# Substitutions in a nanobody against a response regulatory domain

A helical glutamate stands out at this site on a response regulatory domain-containing protein from Pseudomonadota, placing a negative charge beside a largely hydrophobic surface. All the structures and outcomes described here come from computation, and none has been measured experimentally.

Target sequence: MPSTTILVEDSSRIREVLVPSMEELGDMRVIAVAESASEAIVTLARHDAVWQVAVVDLFLREGSGLDVLRAVQHRQAWQRVVVLTNYATAEIRQRCLALGADAVFDKSTELDAFFALCQSYGSA

Starting nanobody sequence: EVQLVESGGGLVQPGRSLTLSCAASGFAVENDLMGWYRQAPGKQRELVAAIFGSVKPYADSVKGRFTISRDNAKNSIYLQMNSLRPEDTALYYCAATIFSQFKRYWGQGTQVTVSS

Co-folded model of the target and the binder:
């Protein structure tokens, strides 16, 4: 079964392509999107019983994806948080992992690894 | 300019095989998401098979029968369709998702008709 997914990404141009690609390559079903940190926190709380994967960009027009990670740091064992962001330096990766992210991927260079990991979360 | 040209469609009997080809220009097929999609009359377009890096998803209805492949030297992708069934009848499209642009491009399609 596809992983029930919430996407935190503020660019409509990116979402228009990324959402269908996540569903095609990652075995995911995107049930909601959020464009800011505050919206993401509310959306993740609203769907807390349902979402299995949160895909979070750190660079949002309002707030930071790090605030989103902090908000869901303590979650159910079946909930995964995957960071997908530009310029994922070693420092940024360490900060995300310290805040409980399950994985961090660079949007420009690591999309294949991102999709492969997400596919592995999906049940047969 | 991104262009995708499908070929290889046709009319075939159930149980037979076809190979579809998609020649791409304007970008390199190895760097982006390439896929085969199909649309039957009265239905929405659906993914058949895709390839991006090591990831090769197939629709459940075609697993074990269809194989997507890529030839980087010819800048092309292929769909080997074995054990064809009437429900595989559709217009088959090649598509490229170029992530550096976050844009998807479509070919014009090639018709596959499986008739008993």
């Amino acid at each position: 079964m596809p992983s029930t997914t919430i996407l935190v990404e503020d660019s409509s141009r990116i979402r228009e392509v990324l959402v269908p690609s996540m569903e095609e390559l990652g075995d995911m079903r995107v049930i909601a999107v959020a464009e800011s940190a505050s919206e993401a926190i509310v959306t993740l709380a609203r769907h807390d019983a349902v979402w299995q994967v949160a895909v979070v960009d750190l660079f949002l027009r309002e707030g930071s994806g790090l605030d989103v990670l902090r908000a869901v740091q303590h979650r159910q064992a079946w909930q995964r948080v995957v960071v997908l962001t530009n310029y994922a330096t070693a420092e940024i990766r360490q900060r995300c992992l310290a805040l409980g992210a399950d994985a961090v991927f660079d949007k420009s260079t690591e999309l294949d690894a991102f999709f492969a990991l997400c596919q592995s979360y999906g049940s047969a | 300019e991104v262009q995708l040209v499908e070929s290889g469609g046709g009319l075939v009997q159930p149980g037979r095989s076809l190979t579809l080809s998609c020649a791409a220009s304007g970008f390199a097929v190895e760097n982006d998401l390439m896929g085969w999609y199909r649309q039957a009359p009265g239905k929405q377009r659906e993914l058949v098979a895709a390839i991006f890096g090591s990831v090769k998803p197939y629709a459940d209805s075609v697993k074990g029968r269809f194989t997507i492949s890529r030839d980087n030297a010819k800048n092309s992708i292929y769909l080997q369709m074995n054990s064809l069934r009437p429900e595989d009848t559709a217009l088959y499209y090649c598509a490229a998702t170029i992530f550096s642009q976050f844009k998807r491009y479509w070919g014009q399609g090639t018709q596959v008709t499986v008739s008993s």

Numbering runs sequentially along each chain, without an antibody scheme. The glutamate, target Glu24, meets binder Tyr37, Leu47 and Arg104. The binder's variable loops cover the hydrophobic surface, with Leu33 from CDR1, Phe52 from CDR2, and Phe99 and Phe102 from CDR3. Each mutant is built on and compared with the parent sequence, meaning the best design so far.

## Phe52 to Val and Lys103 to Trp

Changing binder Phe52 to Val and Lys103 to Trp gives a mutant that ranks far lower. In the parent sequence, Phe52 rests against target Leu25, Leu111, Asp112 and Phe115, while Lys103 in CDR3 only grazes target Val17. The mutant cannot be placed reliably. Valine may be too small for the patch, but either substitution could be responsible.

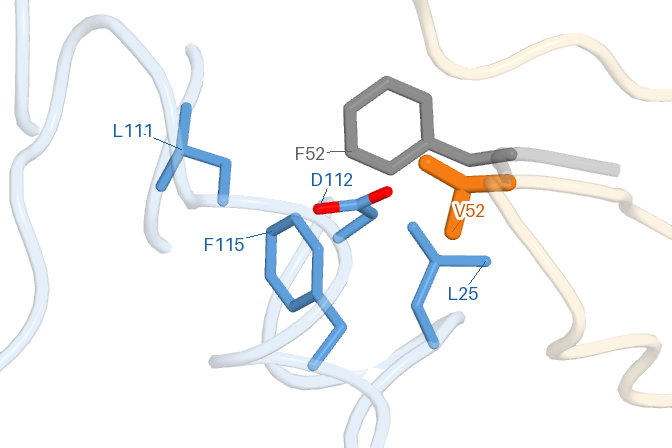
Binder Phe52 to Val, with the old side chain gray, the new one orange, and target Leu25, Leu111, Asp112 and Phe115 blue. Dashes in these pictures mark polar contacts in a single prediction; the text goes by what most predictions agree on, which may be fewer bonds.

## Ser54 to Arg and Phe99 to Leu

With Ser54 to Arg and Phe99 to Leu, the binder greatly underperforms in silico. Ser54 in CDR2 originally just brushes target Ala116, whereas Phe99 spans target Val17, Ser21, Leu111 and Phe115. No dependable complex emerges for the mutant. Losing that bridging ring is a plausible cause, though the arginine's effect cannot be separated.

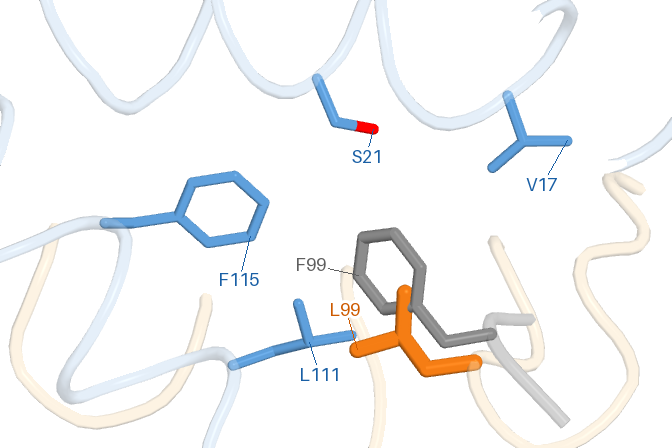
Binder Phe99 to Leu, with target Val17, Ser21, Leu111 and Phe115.

## Phe52 to Leu

On its own, Phe52 to Leu ranks far worse. The mutant's position on the target is uncertain, so there are no new contacts to inspect. Leucine is hydrophobic but lacks a broad, flat face, suggesting that this parent sequence depends on the ring's coverage around target Leu25 and Phe115.

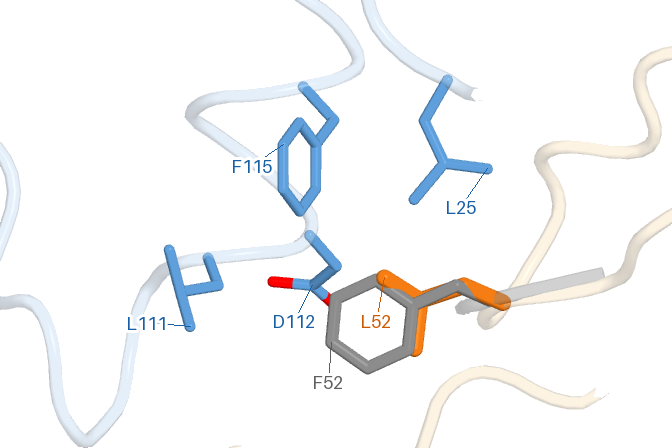
Binder Phe52 to Leu, with target Leu25, Leu111, Asp112 and Phe115.

## Gln101 to Tyr and Phe102 to Leu

The CDR3 substitutions Gln101 to Tyr and Phe102 to Leu leave the ranking about the same. Gln101 has a backbone hydrogen bond with target Arg13, which tyrosine scarcely reaches. Phe102 lies against target Ile14, Val17 and Lys107, and leucine settles against Arg13 and Ile14 instead. This end of the loop appears adaptable.

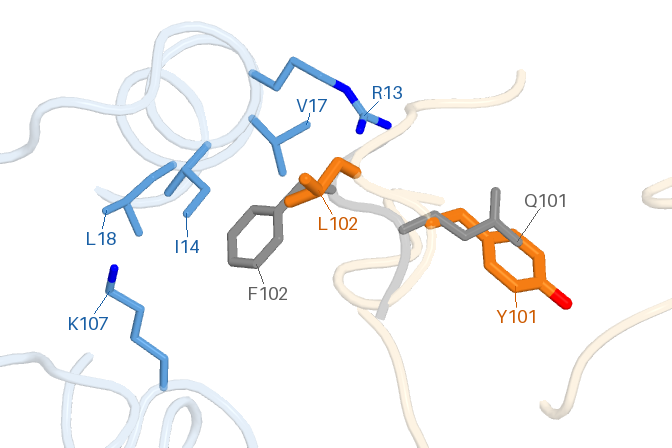
Binder Gln101 to Tyr and Phe102 to Leu, with target Arg13, Ile14, Val17 and Lys107.

## Ser54 to Phe

The Ser54 to Phe mutant ranks roughly level with the parent sequence. Serine's contact with target Ala116 is marginal, and phenylalanine finds no consistent partner. Extra hydrophobic surface presumably offers little unless the target buries it.

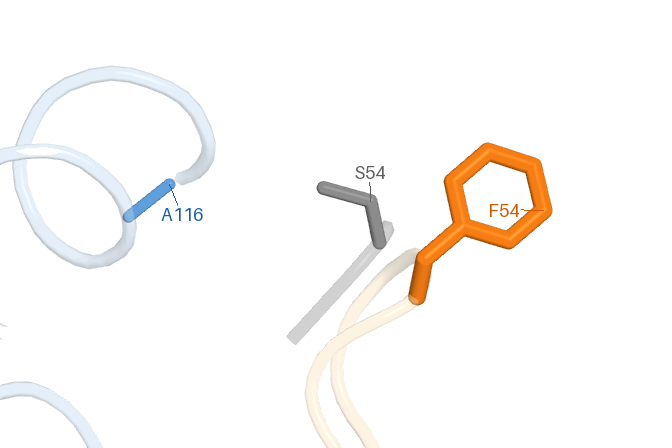
Binder Ser54 to Phe, with target Ala116.

## Arg104 to Gln

Changing Arg104 to Gln in CDR3 ranks the binder far lower. Arginine forms a salt bridge with target Glu24, and without it the model finds no convincing arrangement. Glutamine can donate hydrogen bonds but is shorter and neutral, so charge, reach or both probably matter.

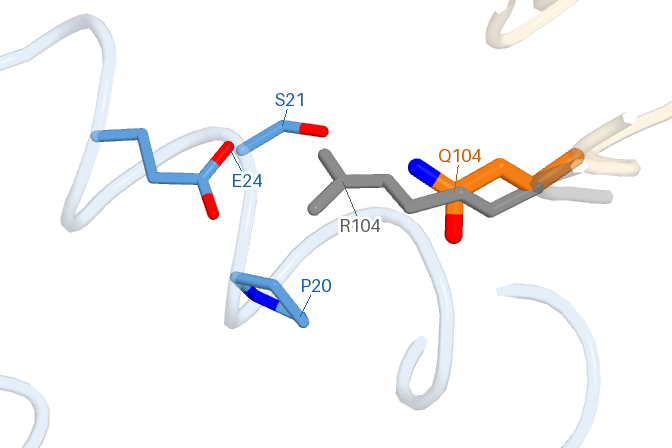
Binder Arg104 to Gln, with target Pro20, Ser21 and Glu24.

## Phe102 to Gln and Lys103 to Trp

Together, Phe102 to Gln and Lys103 to Trp underperform heavily in silico. The pair removes a ring from target Ile14, Val17 and Lys107 and adds bulk where lysine hardly meets Val17. The complex is too uncertain to interpret. Both mutants containing Trp103 rank poorly, but neither isolates it.

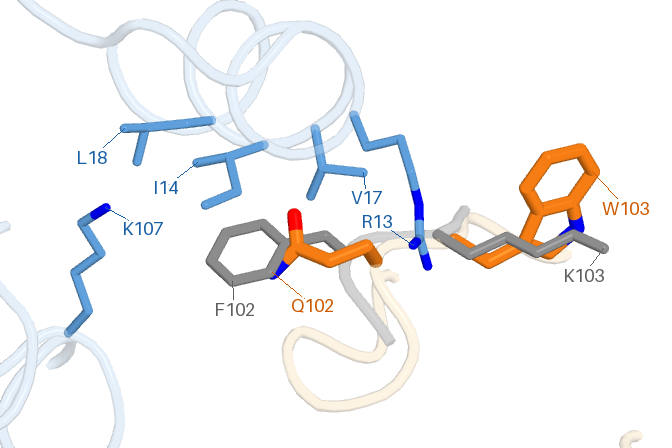
Binder Phe102 to Gln and Lys103 to Trp, with target Ile14, Val17 and Lys107.

## Pro57 to Arg

Pro57 to Arg, in CDR2, outperforms the parent sequence in silico. Proline touches only target Leu25. Arginine lies along target Glu24, Leu25 and Asp27, hydrogen bonds to the backbone of Glu23 and Glu24, and forms a salt bridge with Asp27. Its long, positive side chain seems well suited to this acidic helix end.

Elsewhere, binder Leu33 gains target Ser21, and binder Lys56 gains a backbone hydrogen bond with target Gln119. Binder Phe102 trades target Val17 and Lys107 for Arg13. This mutant becomes the parent sequence.

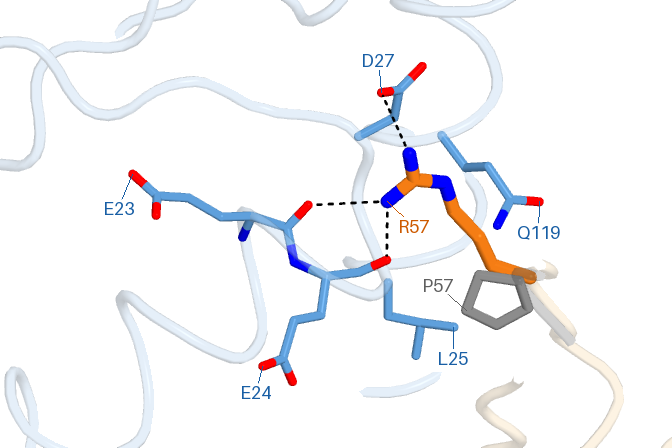
Binder Pro57 to Arg, with target Glu23, Glu24, Leu25, Asp27 and Gln119.

## Thr97 to Pro

A much worse ranking follows the substitution of Thr97 to Pro. Threonine, near the start of CDR3, leans on target Val17, and the mutant has no trustworthy placement. Proline restricts the backbone and removes an amide hydrogen, so it may distort the whole loop.

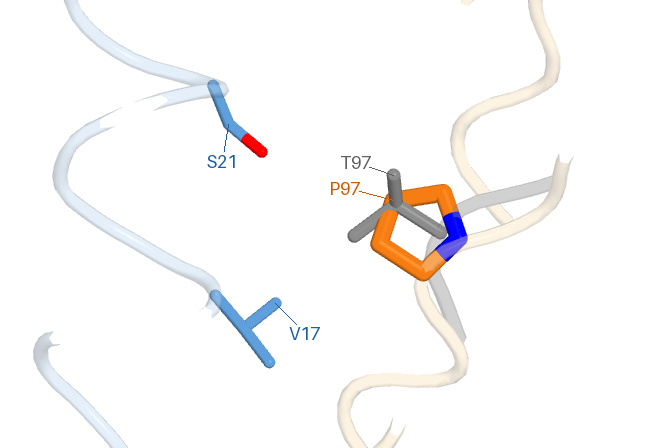
Binder Thr97 to Pro, with target Val17 and Ser21.

## Arg57 to His

Arg57 to His ranks far lower than the parent sequence. Histidine stays against target Glu24 and Leu25 but loses the backbone hydrogen bonds and the salt bridge to Asp27. Those losses may contribute in this background, as may an awkward fit of the shorter, mostly neutral ring.

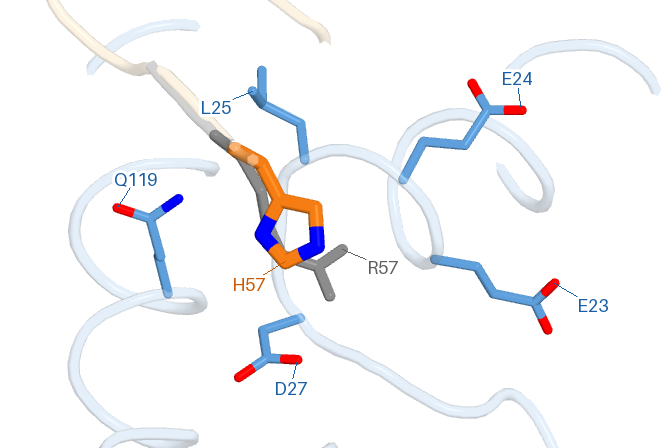
Binder Arg57 to His, with target Glu23, Glu24, Leu25 and Asp27.

## Phe102 to Gln

Phe102 to Gln alone makes little difference to the ranking. Glutamine keeps the ring's contacts with target Arg13 and Ile14 and adds Val17. This tolerance casts suspicion on Trp103 in the earlier pair, although the parent sequence has changed since then.

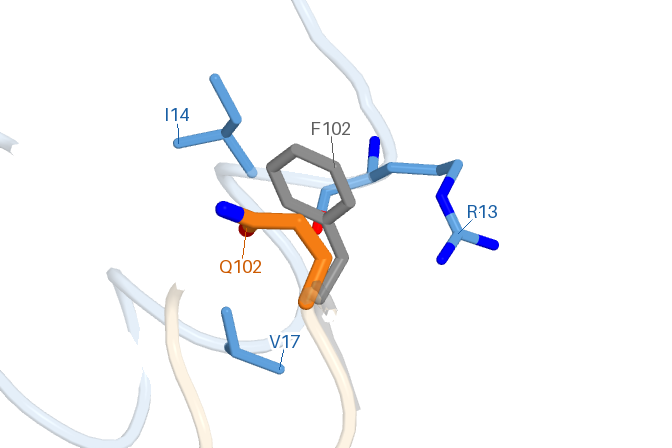
Binder Phe102 to Gln, with target Arg13, Ile14 and Val17.

## Lys56 to Ile and Phe102 to Trp

The mutant combining Lys56 to Ile and Phe102 to Trp ranks higher. Position 56 in CDR2 retains its backbone hydrogen bond with target Gln119. Where phenylalanine meets target Arg13 and Ile14, tryptophan covers Ile14, Val17 and Leu18, while binder Thr97 loses Val17. The larger ring may suit this hydrophobic helix face, but neither substitution is tested alone. Both pass into the parent sequence.

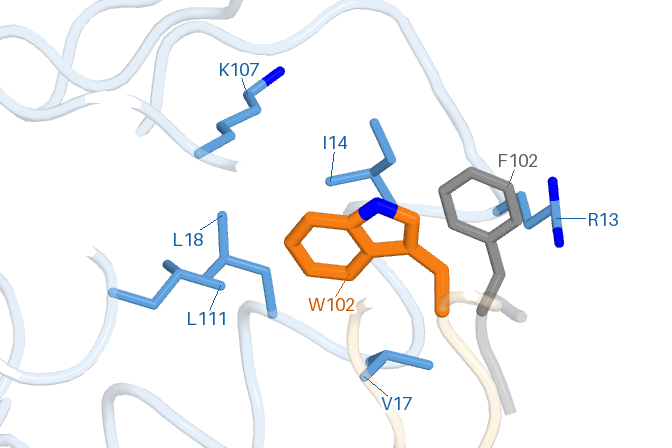
Binder Phe102 to Trp, with target Arg13, Ile14, Val17 and Leu18.

## Arg57 to Gln

With Arg57 to Gln, the ranking is essentially unchanged. Glutamine keeps only target Leu25, giving up the salt bridge to Asp27 and the hydrogen bonds to Glu23 and Glu24. The contacts do not explain why histidine fares so differently. Perhaps the newer parent sequence relies less on this position. Arg57 stays.

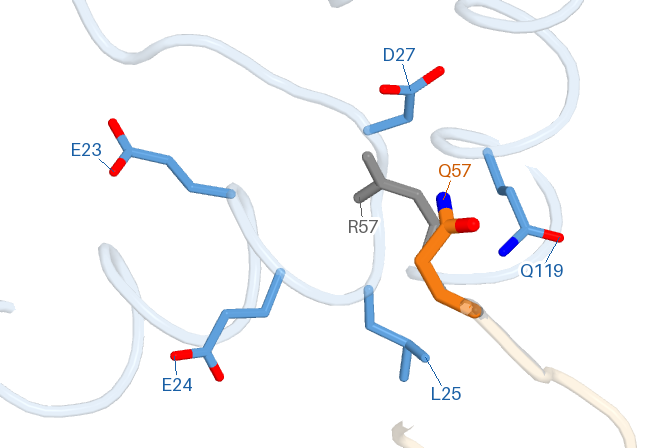
Binder Arg57 to Gln, with target Glu23, Glu24, Leu25 and Asp27.

## Phe52 to Leu alongside Ile56, Arg57 and Trp102

In this background, Phe52 to Leu ranks on a par with the parent sequence. Leucine preserves the contacts with target Leu25, Leu111, Asp112 and Phe115. Binder Val55 gains target Phe115, while binder Phe99 loses target Val17 and Ser21. The same substitution is very costly in the starting design, so the intervening changes appear to cushion it. Phe52 is retained.

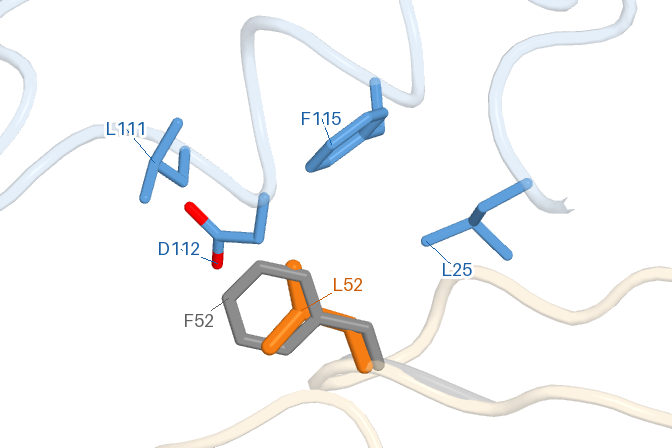
Binder Phe52 to Leu, with target Leu25, Leu111, Asp112 and Phe115.

## Gln101 to Glu

Gln101 to Glu ranks neither clearly higher nor lower. The backbone hydrogen bond with target Arg13 persists, and binder Phe99 loses target Val17. A negative charge near arginine might seem attractive, but no salt bridge appears.

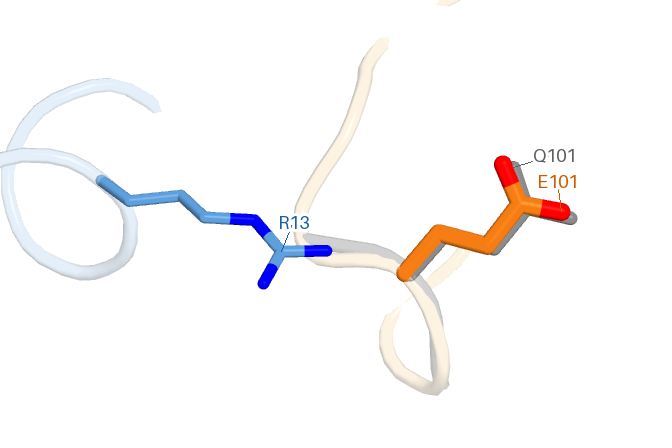
Binder Gln101 to Glu, with target Arg13.

## Leu33 to Ser and Phe52 to Ile

Pairing Leu33 to Ser with Phe52 to Ile underperforms in silico. Leu33 covers target Ser21 and Leu25, whereas serine only skims Leu25. Isoleucine keeps the ring's partners except target Leu111. Binder Val55 and Arg57 also lose target Leu25, though binder Ala50 gains it, and binder Phe99 loses target Val17. Thinner hydrophobic coverage is a likely cause, with each substitution's share unknown.

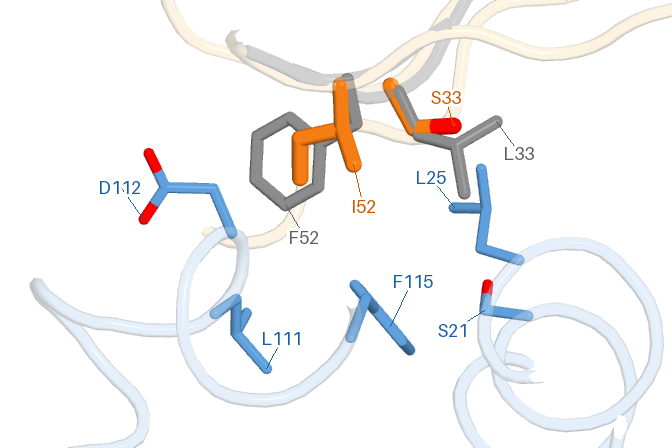
Binder Leu33 to Ser and Phe52 to Ile, with target Ser21, Leu25, Leu111 and Phe115.

## Ile56 to Thr

The ranking holds steady for Ile56 to Thr. Threonine makes the same backbone hydrogen bond with target Gln119 as isoleucine and lysine do, suggesting that the side chain matters little to this contact.

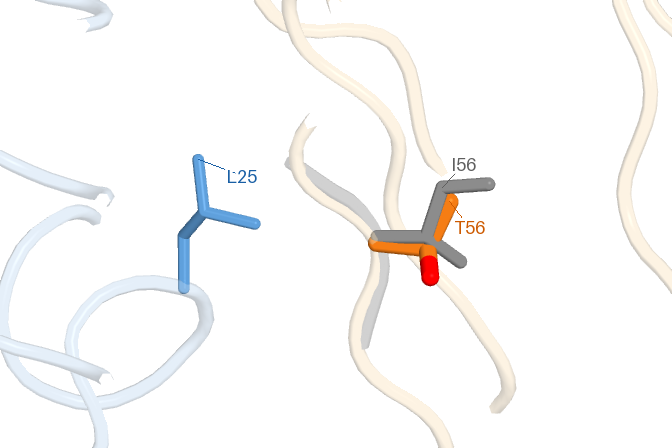
Binder Ile56 to Thr, with target Leu25.

## Phe52 to Trp and Trp102 to Thr

A binder carrying Phe52 to Trp and Trp102 to Thr ranks worse. Trp52 keeps target Leu111, Asp112 and Phe115 but loses Leu25. Thr102 touches target Ile14 and hydrogen bonds to Arg13, leaving Val17 and Leu18 to binder Thr97 and Phe99. Poorer hydrophobic fit at either substituted position could account for the result.

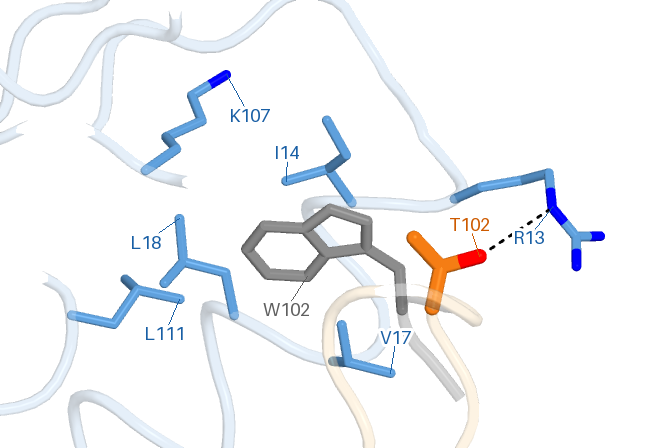
Binder Trp102 to Thr, with target Arg13, Ile14, Val17 and Leu18.

## Ile56 to Met and Trp102 to Met

Ile56 to Met with Trp102 to Met ranks lower than the parent sequence. The backbone hydrogen bond with target Gln119 survives, and Met102 reaches target Ile14 and Val17 but misses Leu18. This hints that tryptophan's breadth is useful, although an effect of Met56 cannot be excluded.

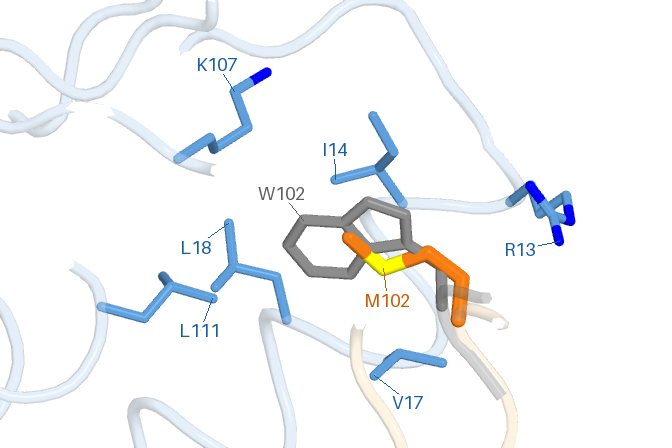
Binder Trp102 to Met, with target Ile14, Val17 and Leu18.

## The resulting design and what the target wants

The best design overall carries Lys56 to Ile, Pro57 to Arg and Phe102 to Trp. It ranks far higher than the start, and its interface is predicted with confidence.

Final sequence: EVQLVESGGGLVQPGRSLTLSCAASGFAVENDLMGWYRQAPGKQRELVAAIFGSVIRYADSVKGRFTISRDNAKNSIYLQMNSLRPEDTALYYCAATIFSQWKRYWGQGTQVTVSS

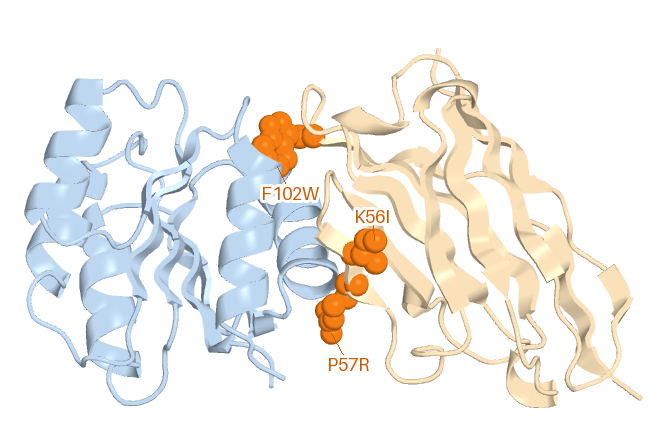
The final complex, with the target pale blue, the binder pale orange, and side chains that differ from the start as orange spheres.

The predictions favor a binder that answers target Glu24 with a salt bridge from Arg104, supported by framework Tyr37 and Leu47. They also favor arginine over proline or histidine at binder position 57, beside target Asp27, although glutamine does about as well once Ile56 and Trp102 are present.

Across the hydrophobic surface, they favor broad nonpolar side chains: binder Leu33 and Phe52 over target Leu25, Phe99 between target Val17 and Phe115, and probably Trp102 along target Ile14, Val17 and Leu18. Binder positions 56 and 101 take part through backbone hydrogen bonds and appear more permissive.

The predictions argue against neutral glutamine at binder position 104, proline at 97 and histidine at 57. Paired substitutions add less certain warnings against tryptophan at 103 and smaller residues at 33 or 99. Leucine at 52 is tolerated only in the later background, so phenylalanine is the safer predicted choice.